Interviewer: The target is the helix-hairpin-helix domain-containing protein from Mammaliicoccus sciuri: MPSVNTNQSTNDKVEVNINTGDKSEIEKLPGIGPSKADAILHYRETNGEFKTVDDLKKVKGFGDKTVESLKDFIVLN

The starting antibody Fv, with chains H: and L: each numbered sequentially, is: VH: QVQLQQPGAELVKPGASVKMSCKASGYTFTSSYITWVKQRPGQGLEWIGDIAPKYGVTNYNEKFKSKATLTVDTSSSTAYMQLRSLTSEDSAVYYCARMDLDDEFETQYIDYWGQGTSVTVSS VL: DIVLTQSPVSLAVSLGQRATISCRASESLDDGGYSLLYWYQQKPGQAPKLLIYRASTLQSGIPARFSGSGSRTDFTLTIHPVEADDVATYYCQQTYSFRITFGGGTKLEIK

Predicted complex (target, then binder):
């Protein structure tokens, strides 16, 4: 019988919407703990939605290296 | 040689506002945050907030959100803090400081401090 | 907010001896293999001065008798040997959160 893989691979294809996700959803991003998730949420609350992934560089504590490491895990829709 | 110049003292009346300056030199002003810190006489250090001159983005300690306003003038490499509705509790030394934006190591830390502005609020 | 608790509040140490100052964080300060904990010295009447960054890296121009250690939530500043010029208040500070906090300070005096 052909095997149908119904198991989802957790963490292999993490896609996080940083414009709609809550704190726990944002914490799924690699290297993003509670404090960095709070920074993203604080920025979103005070400055509005992220228009590009590079707008994360405007968030305190997020530099070029961190933003580059997160690009494959972030969606903005 | 990084320098942050602050006026030495301000004497102000209760209920007034004061706007103090922090003139930066010796580095690219837009490459680092300017952070503001309060210290009452004989007390510890208290973070007020910071501003990214490149983007104008501010972060405030909630305690100071209604008290302080942070701005920059990039053409003069100067950061400003305005304190409003002054009371005796606002009498303190106010430091500006540079927070290094080392994107290579993803670390931010205060590496240079101004000498502080002593604000005295007197009746 | 991340609370930084320093101990002791004050200490008196004889010249040439070791001073040990503790900073405990209410949550881990580790990020990407670094601890985002910093030590500052403030001499009376002066602005604070950076001594140690990322828990254990000595700032340029700071004497080697200053050292930092620790990770996660427990950090130590060590001064050995203590000299008269070391009379100051010492603060730990974190940037793990964008909401910067300082420890309450530790006053070092010569015994």
């Amino acid at each position: 019988m052909p095997s149908v893989n119904t198991n989802q691979s957790t963490n292999d294809k993490v896609e996080v919407n940083i414009n709609t996700g809550d704190k726990s959803e944002i914490e799924k991003l690699p290297g993003i703990g509670p404090s960095k998730a709070d920074a993203i949420l604080h920025y979103r609350e005070t400055n509005g939605e992220f228009k590009t992934v590079d707008d994360l560089k405007k968030v305190k504590g997020f530099g070029d290296k961190t933003v580059e490491s997160l690009k494959d895990f972030i969606v903005l829709n | 040689q990084v320098q942050l110049q602050q006026p030495g003292a301000e004497l102000v009346k209760p209920g007034a506002s004061v706007k103090m300056s922090c003139k930066a030199s010796g580095y690219t002003f837009t490459s680092s945050y300017i952070t503001w810190v309060k210290q009452r006489p004989g007390q510890g250090l208290e973070w007020i907030g910071d501003i990214a001159p490149k983007y104008g983005v501010t972060n405030y300690n909630e305690k100071f959100k209604s008290k302080a306003t942070l701005t920059v003038d990039t053409s003069s490499s100067t950061a400003y803090m305005q304190l409003r509705s002054l009371t005796s509790e606002d009498s303190a030394v106010y430091y500006c400081a540079r927070m290094d934006l080392d994107d290579e190591f993803e670390t931010q830390y205060i590496d240079y401090w101004g000498q502080g502005t002593s604000v005295t609020v007197s009746s | 907010d991340i609370v930084l608790t320093q101990s002791p509040v004050s200490l008196a140490v004889s010249l040439g001896q070791r001073a040990t100052i503790s900073c405990r964080a209410s949550e881990s300060l580790d990020d990407g293999g670094y601890s985002l904990l910093y030590w500052y010295q403030q001499k009376p009447g002066q602005a604070p001065k950076l001594l140690i960054y990322r828990a254990s890296t000595l700032q340029s121009g700071i004497p080697a008798r200053f050292s930092g250690s620790g990770s996660r939530t427990d950090f130590t500043l060590t001064i050995h040997p203590v000299e008269a010029d070391d009379v100051a208040t010492y603060y730990c500070q974190q940037t793990y959160s964008f909401r910067i906090t300082f420890g309450g300070g530790t006053k070092l005096e010569i015994k």

Designer: Every structure and effect on binding here comes from computation, not experiment.

Interviewer: My colleague thinks H:Y55E/L:F98Q binds more poorly than the starting design. Is that true?

Designer: Yes, as modelled. H:E55 only grazes target K58, where the tyrosine rested. L:F98 lay against target D38, A39, H42 and K60, but glutamine keeps only H42. Both swaps remove aromatic surface, which may explain the loss.

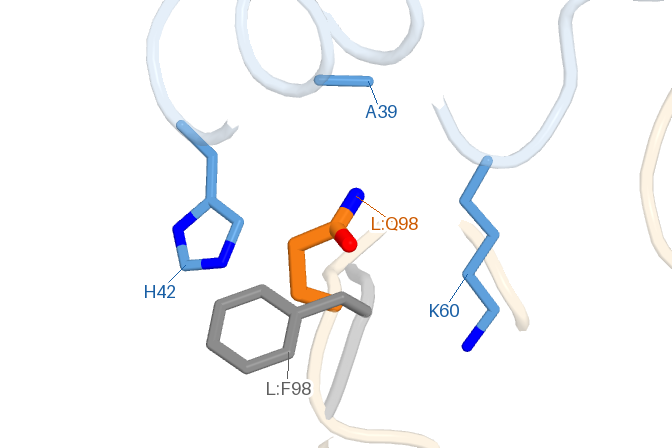
L:F98Q, with the old side chain in gray overlaid on the new pose, the new one in orange, and target A39, H42 and K60 in blue. Only one of the repeated predictions is pictured each time, with dashes for its possible hydrogen bonds; only those that persist from model to model count as bonds in the text.

Interviewer: Is H:E106R/L:F98M a worse binder than the current lead, still the starting design?

Designer: Yes, it is predicted to be. H:E106 hydrogen-bonds to the backbone of target G63, K65 and T66, at a helix start, where exposed amides typically welcome a carboxylate. Arginine bonds to target P30, G31 and S69 instead, while L:M98 loses target D38.

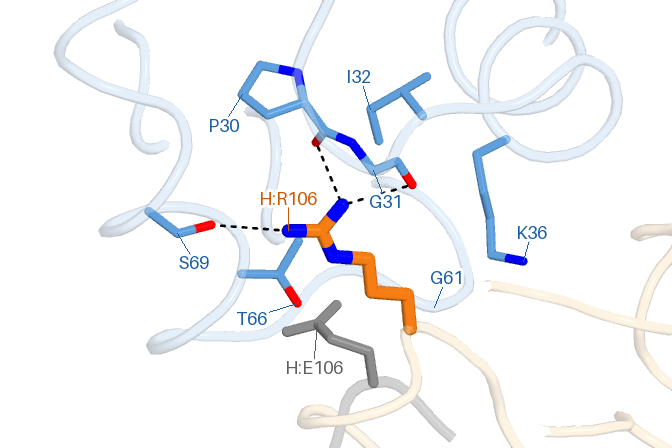
H:E106R in the new pose, with target P30, G31, T66 and S69.

Interviewer: Is H:D50G/H:E104D/H:E106S/L:Y96N an upgrade or a downgrade?

Designer: A large predicted downgrade. No reliable pose emerges, so I can only infer the cause: the swaps remove both H:D50's salt bridge to target K60 and the H:E106 carboxylate.

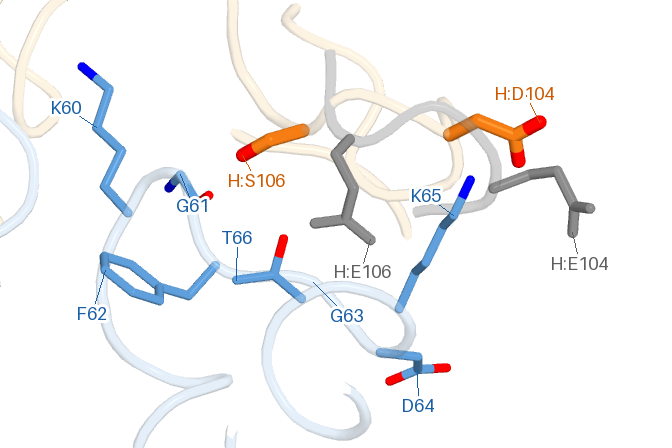
H:E106S/H:E104D laid onto the earlier pose, beside target G63, K65 and T66.

Interviewer: How does H:Y33F/H:E104G change affinity?

Designer: The prediction is that it probably falls. H:F33 still lies against target K60 and H:G104 still skims target K65, though H:N59 loses K60. The missing hydroxyl or a floppier loop could matter, but the contacts explain little.

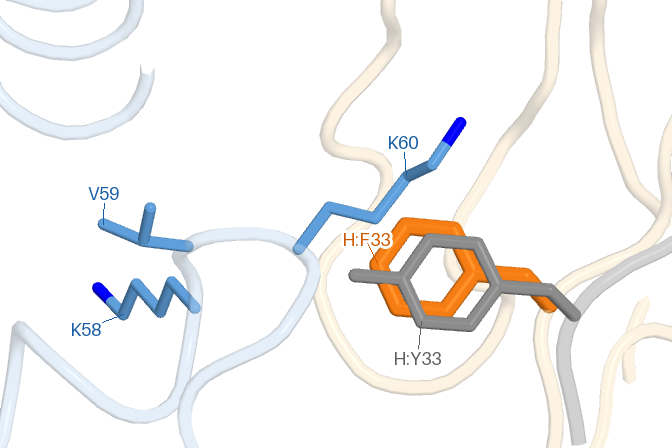
H:Y33F beside target K58, V59 and K60.

Interviewer: My colleague expects H:Y33I/L:S97I to weaken binding. Do you agree?

Designer: Yes, predicted binding drops sharply, and the complex cannot be placed reliably. L:S97 only brushed target S35, whereas H:Y33 supported target K60. A branched isoleucine may be a poor substitute for a flat ring along that lysine.

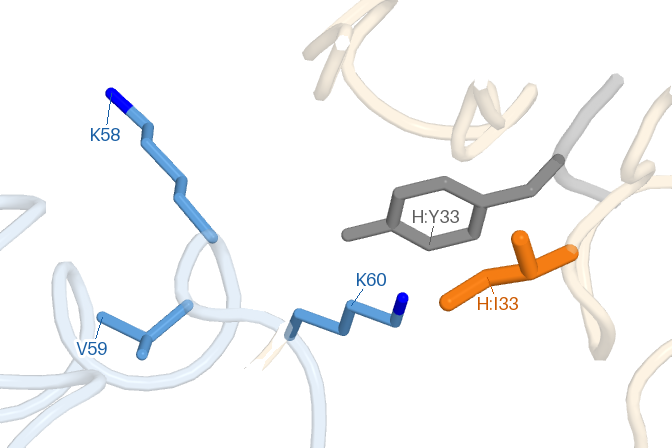
H:Y33I with target K58, V59 and K60.

Interviewer: Is the binder worse after H:Y55R/H:M99P/L:S97R/L:F98L?

Designer: Yes, far worse in the prediction, with no dependable pose. Two arginines enter near a lysine-rich surface, and proline may distort the loop where H:M99 met target K60. Either could contribute, as could losing the L:F98 ring.

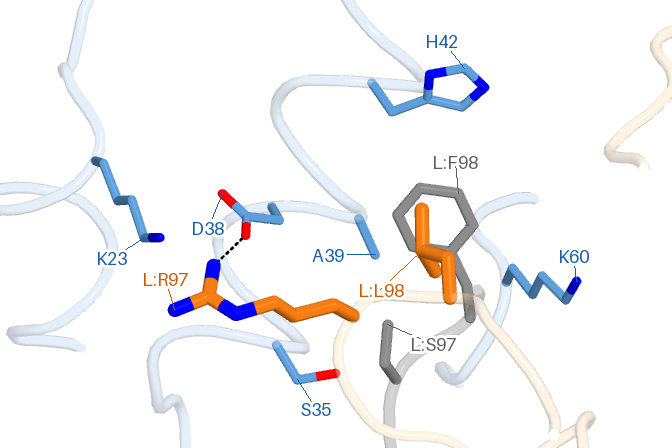
L:F98L/L:S97R with target S35, D38, H42 and K60.

Interviewer: Upgrade or downgrade for H:Y55F/L:G32I?

Designer: A predicted upgrade, and it becomes the current lead. H:F55 reaches target K57 as well as K58. L:I32 settles against target I32 and G33, where glycine had no stable contact. Nearby, L:D31 gains target G33, although L:F98 loses target D38 and A39. Covering that glycine-rich loop with a nonpolar side chain plausibly helps, but the swaps cannot be separated.

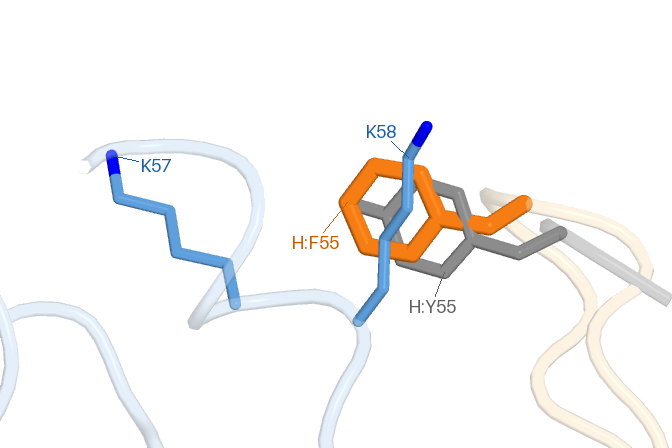
H:Y55F beside target K57 and K58.

Interviewer: What does H:L101G/L:I100F do to affinity?

Designer: It probably lowers it, by the calculation. L:F100 gains contact with target K60, but H:G101 gives up the leucine's hold on target G61. Hydrogen bonds from H:D103 and H:E106 to target K65 also disappear, suggesting a less well seated loop.

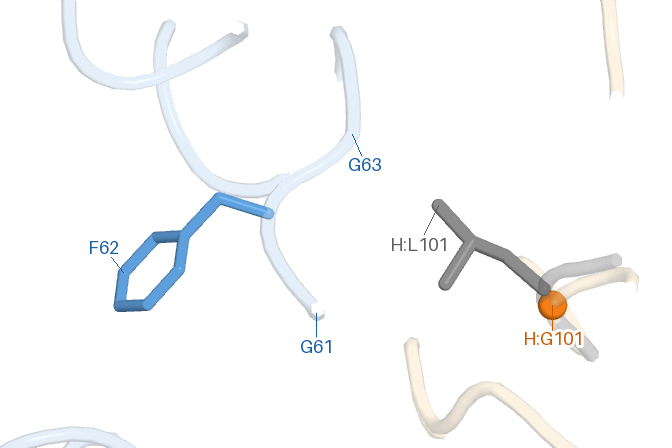
H:L101G with target G61, F62 and G63.

Interviewer: Does H:L101N/H:E106G/L:I32G/L:Y96K bind more poorly than the current lead, as my colleague suspects?

Designer: Yes, that is the prediction. The pose shifts, H:N101 and L:G32 make no lasting contact, and H:G106 lacks the glutamate's hydrogen bonds. L:K96 keeps the contacts with target S35, so the other swaps look likelier causes.

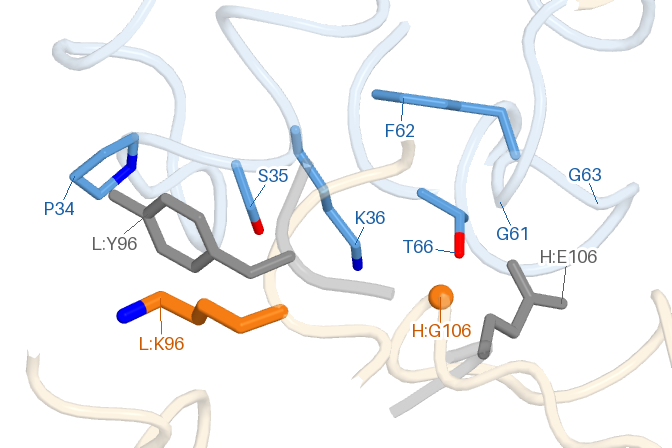
H:E106G/L:Y96K with target S35, K36, G61 and T66.

Interviewer: Does H:Y33R/L:Y34Q make a worse binder?

Designer: Yes, a much worse one as computed. The antibody adopts a different pose, with neither new residue steadily engaged. Replacing the ring against target K60 with a positive charge may repel that lysine; L:Y34 had only grazed target K36.

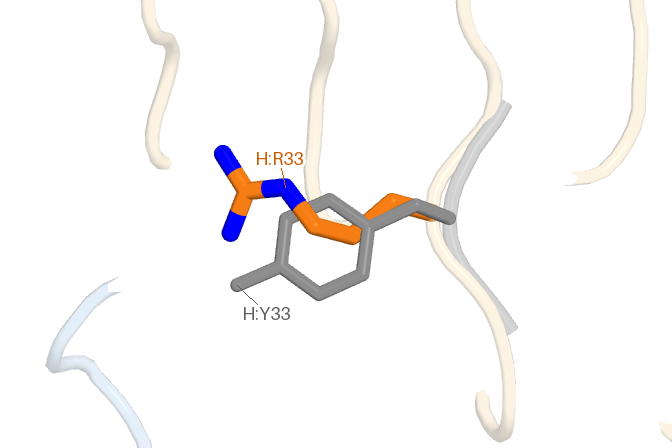
H:Y33R in the new pose, with no target residue near enough to draw.

Interviewer: Is H:F55R/L:Y96R a step up or down?

Designer: A long step down in predicted binding. H:R55 keeps target K58 but loses K57. L:R96 forms a salt bridge with target D38, yet also sits near target K23. Repulsion among positive charges may outweigh the new bridge.

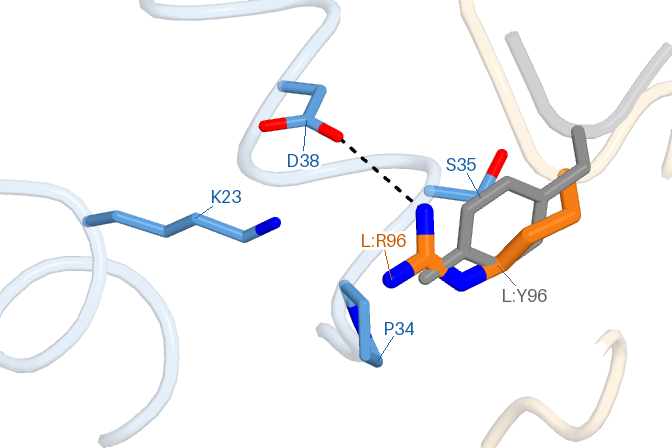
L:Y96R with target K23, P34, S35 and D38.

Interviewer: How does affinity respond to H:Y33F/H:M99I/H:L101R/L:F98L?

Designer: It is expected to fall steeply. There is no trustworthy pose to inspect, but three swaps alter residues that met target K60 and G61, one adding positive charge, and the fourth removes the ring against target H42.

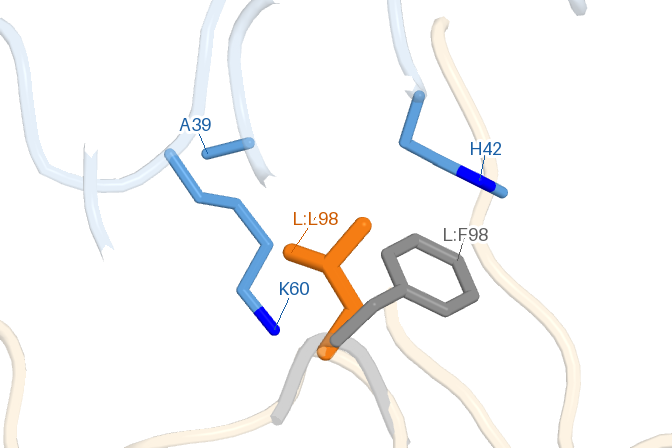
L:F98L with target A39, H42 and K60.

Interviewer: My colleague thinks H:M99D/H:L101F/L:Y96F/L:S97T binds more poorly. Your opinion?

Designer: No, it is predicted to bind more strongly, and becomes the current lead. H:D99 turns a nonpolar contact with target K60 into a salt bridge, and H:Y33 gains a hydrogen bond to that lysine's backbone. H:F101 spans target G61 and G63, whose lack of side chains lets a ring approach, though H:E106 loses G63. L:F96 adds target P34, and L:T97 brushes target D38. The extra salt bridge is an appealing explanation, but it is not isolated.

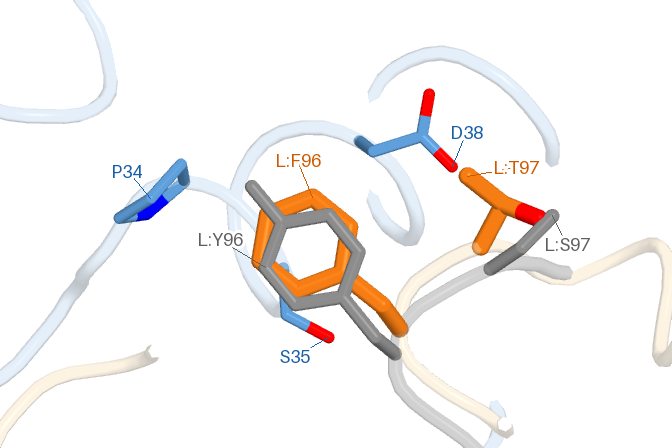
L:Y96F/L:S97T with target P34, S35 and D38.

Interviewer: Is H:F55Y/H:E106Y/L:Y34W/L:F96H worse than the current lead?

Designer: Yes, modelled binding is weaker. H:Y106 leans on target S35, K36 and G61 but forfeits the hydrogen bonds to T66. L:H96 loses target P34, and L:W34 finds no stable partner. H:Y55 keeps both lysine contacts, making it a less likely cause.

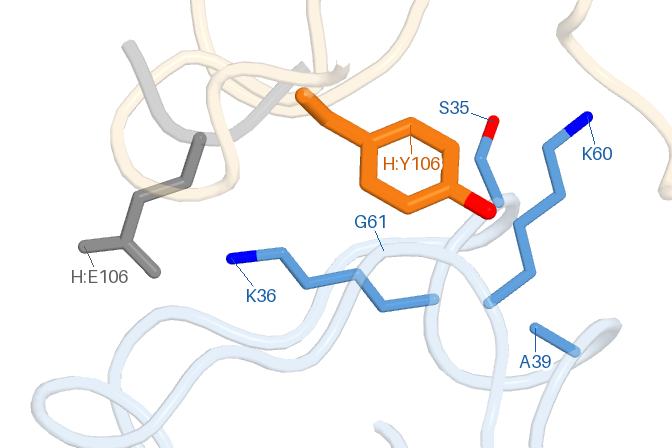
H:E106Y in the new pose, with target S35, K36 and G61.

Interviewer: Would you call H:D50G/H:V57E/H:F101L/L:F98Y an upgrade or a downgrade?

Designer: A computed downgrade. H:G50 drops a salt bridge to target K60, H:E57 only skims target Y43 where valine sat against it, and H:L101 loses target G63. L:Y98 retains target H42. Perhaps K60 prefers both aspartates, though the lost packing could also matter.

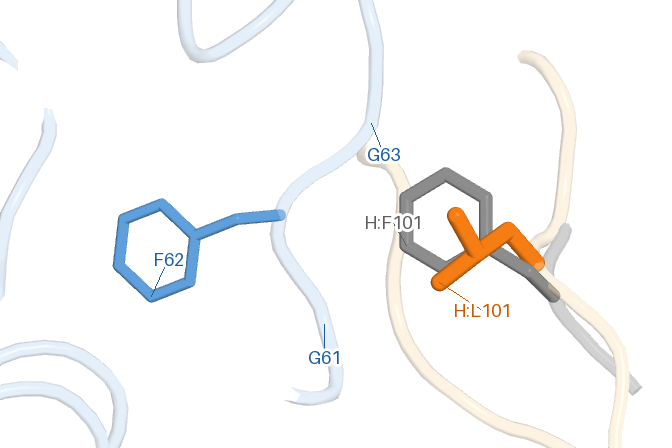
H:F101L beside target G61, F62 and G63.

Interviewer: How does H:A52N/H:T58I/H:F105Y/L:T95D change affinity?

Designer: It probably raises it, according to the prediction, and this becomes the current lead. None of the three heavy-chain positions steadily touches the target before or after, and L:D95 grazes target S35 just as threonine did. The contacts do not explain the gain.

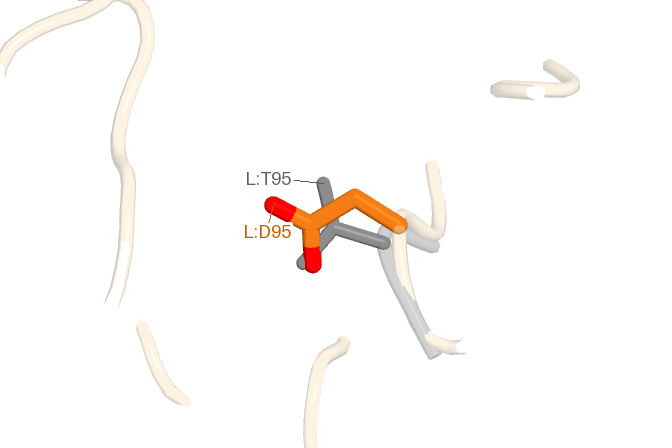
L:T95D, with no target residue close enough to draw.

Interviewer: My colleague suspects H:D100I/H:F101M/H:Q108N/L:I32G weakens binding. Does it?

Designer: Yes, in the model. H:M101 touches target G61, F62 and G63, and H:N108 adds a hydrogen bond to the G61 backbone. However, L:G32 abandons target G31 and G33, and H:I100 removes a negative charge, albeit one without steady contact. Those losses may outweigh the additions.

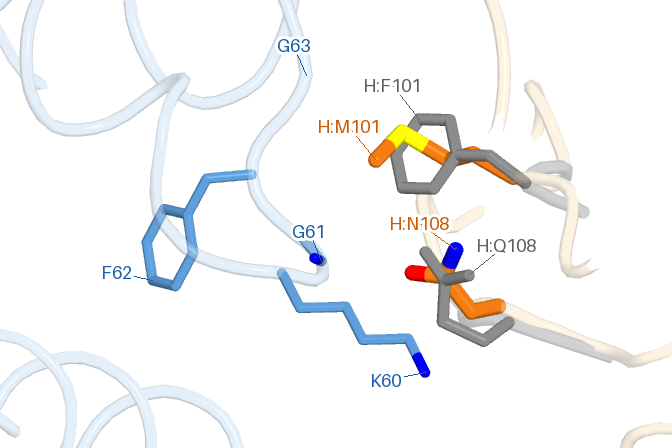
H:F101M/H:Q108N with target K60, G61, F62 and G63.

Interviewer: Is the binder worse after H:D50L/L:D31L/L:Y34D/L:F96Y?

Designer: Yes, predicted binding is far worse, with no credible pose. Leucines replace two engaged aspartates: H:D50, paired with target K60, and L:D31, bonded to the backbone of target S35 and K36. A leucine side chain can do neither job, which likely contributes.

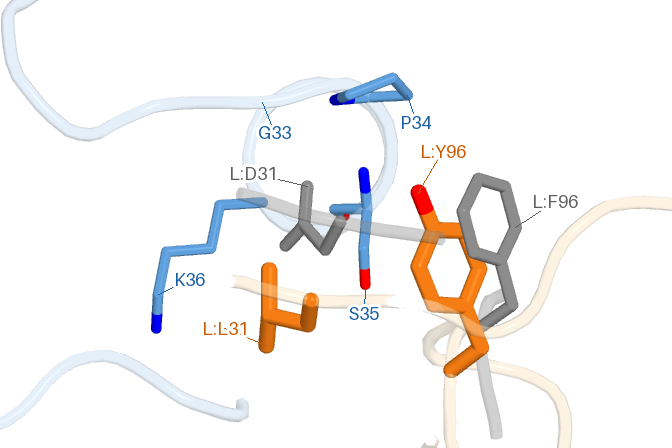
L:F96Y/L:D31L with target G33, P34, S35 and K36.

Interviewer: Which design comes out best overall?

Designer: The one carrying H:Y55F/L:G32I, H:M99D/H:L101F/L:Y96F/L:S97T and H:A52N/H:T58I/H:F105Y/L:T95D. It is predicted to bind far better than the start, with a confidently modelled interface: VH: QVQLQQPGAELVKPGASVKMSCKASGYTFTSSYITWVKQRPGQGLEWIGDINPKFGVINYNEKFKSKATLTVDTSSSTAYMQLRSLTSEDSAVYYCARDDFDDEYETQYIDYWGQGTSVTVSS VL: DIVLTQSPVSLAVSLGQRATISCRASESLDDIGYSLLYWYQQKPGQAPKLLIYRASTLQSGIPARFSGSGSRTDFTLTIHPVEADDVATYYCQQDFTFRITFGGGTKLEIK

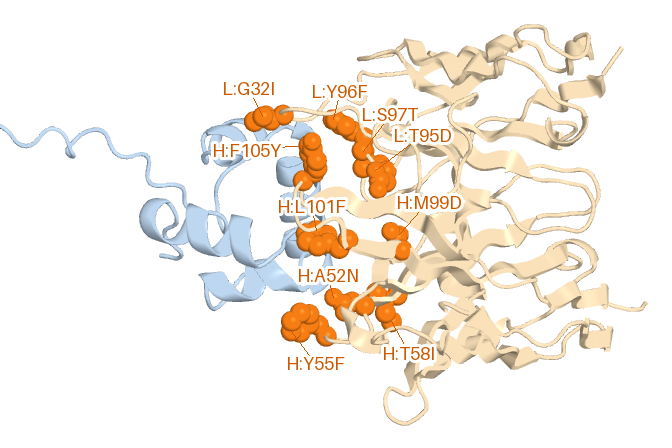
The whole final complex, with the target pale blue, the binder pale orange and side chains that differ from the start as orange spheres.

Interviewer: What does this target want from a binder?

Designer: The predictions favor surrounding target K60 with acids at H:D50 and H:D99 and a tyrosine at H:Y33. They also favor carboxylates near two helix starts: H:E106 at target T66, and L:D31 at target S35 and K36.

Around those, they favor nonpolar surfaces: H:F55 along target K57 and K58, H:V57 on Y43, H:F101 over G61 and G63, L:I32 over G31 and G33, L:F96 on P34, and L:F98 against H42.

They argue against adding arginines near the target's lysines, cutting contact residues down to glycine, or replacing H:Y33, H:D50, H:E106 or L:F98. Since every design changes several residues together, each single-position preference remains an inference.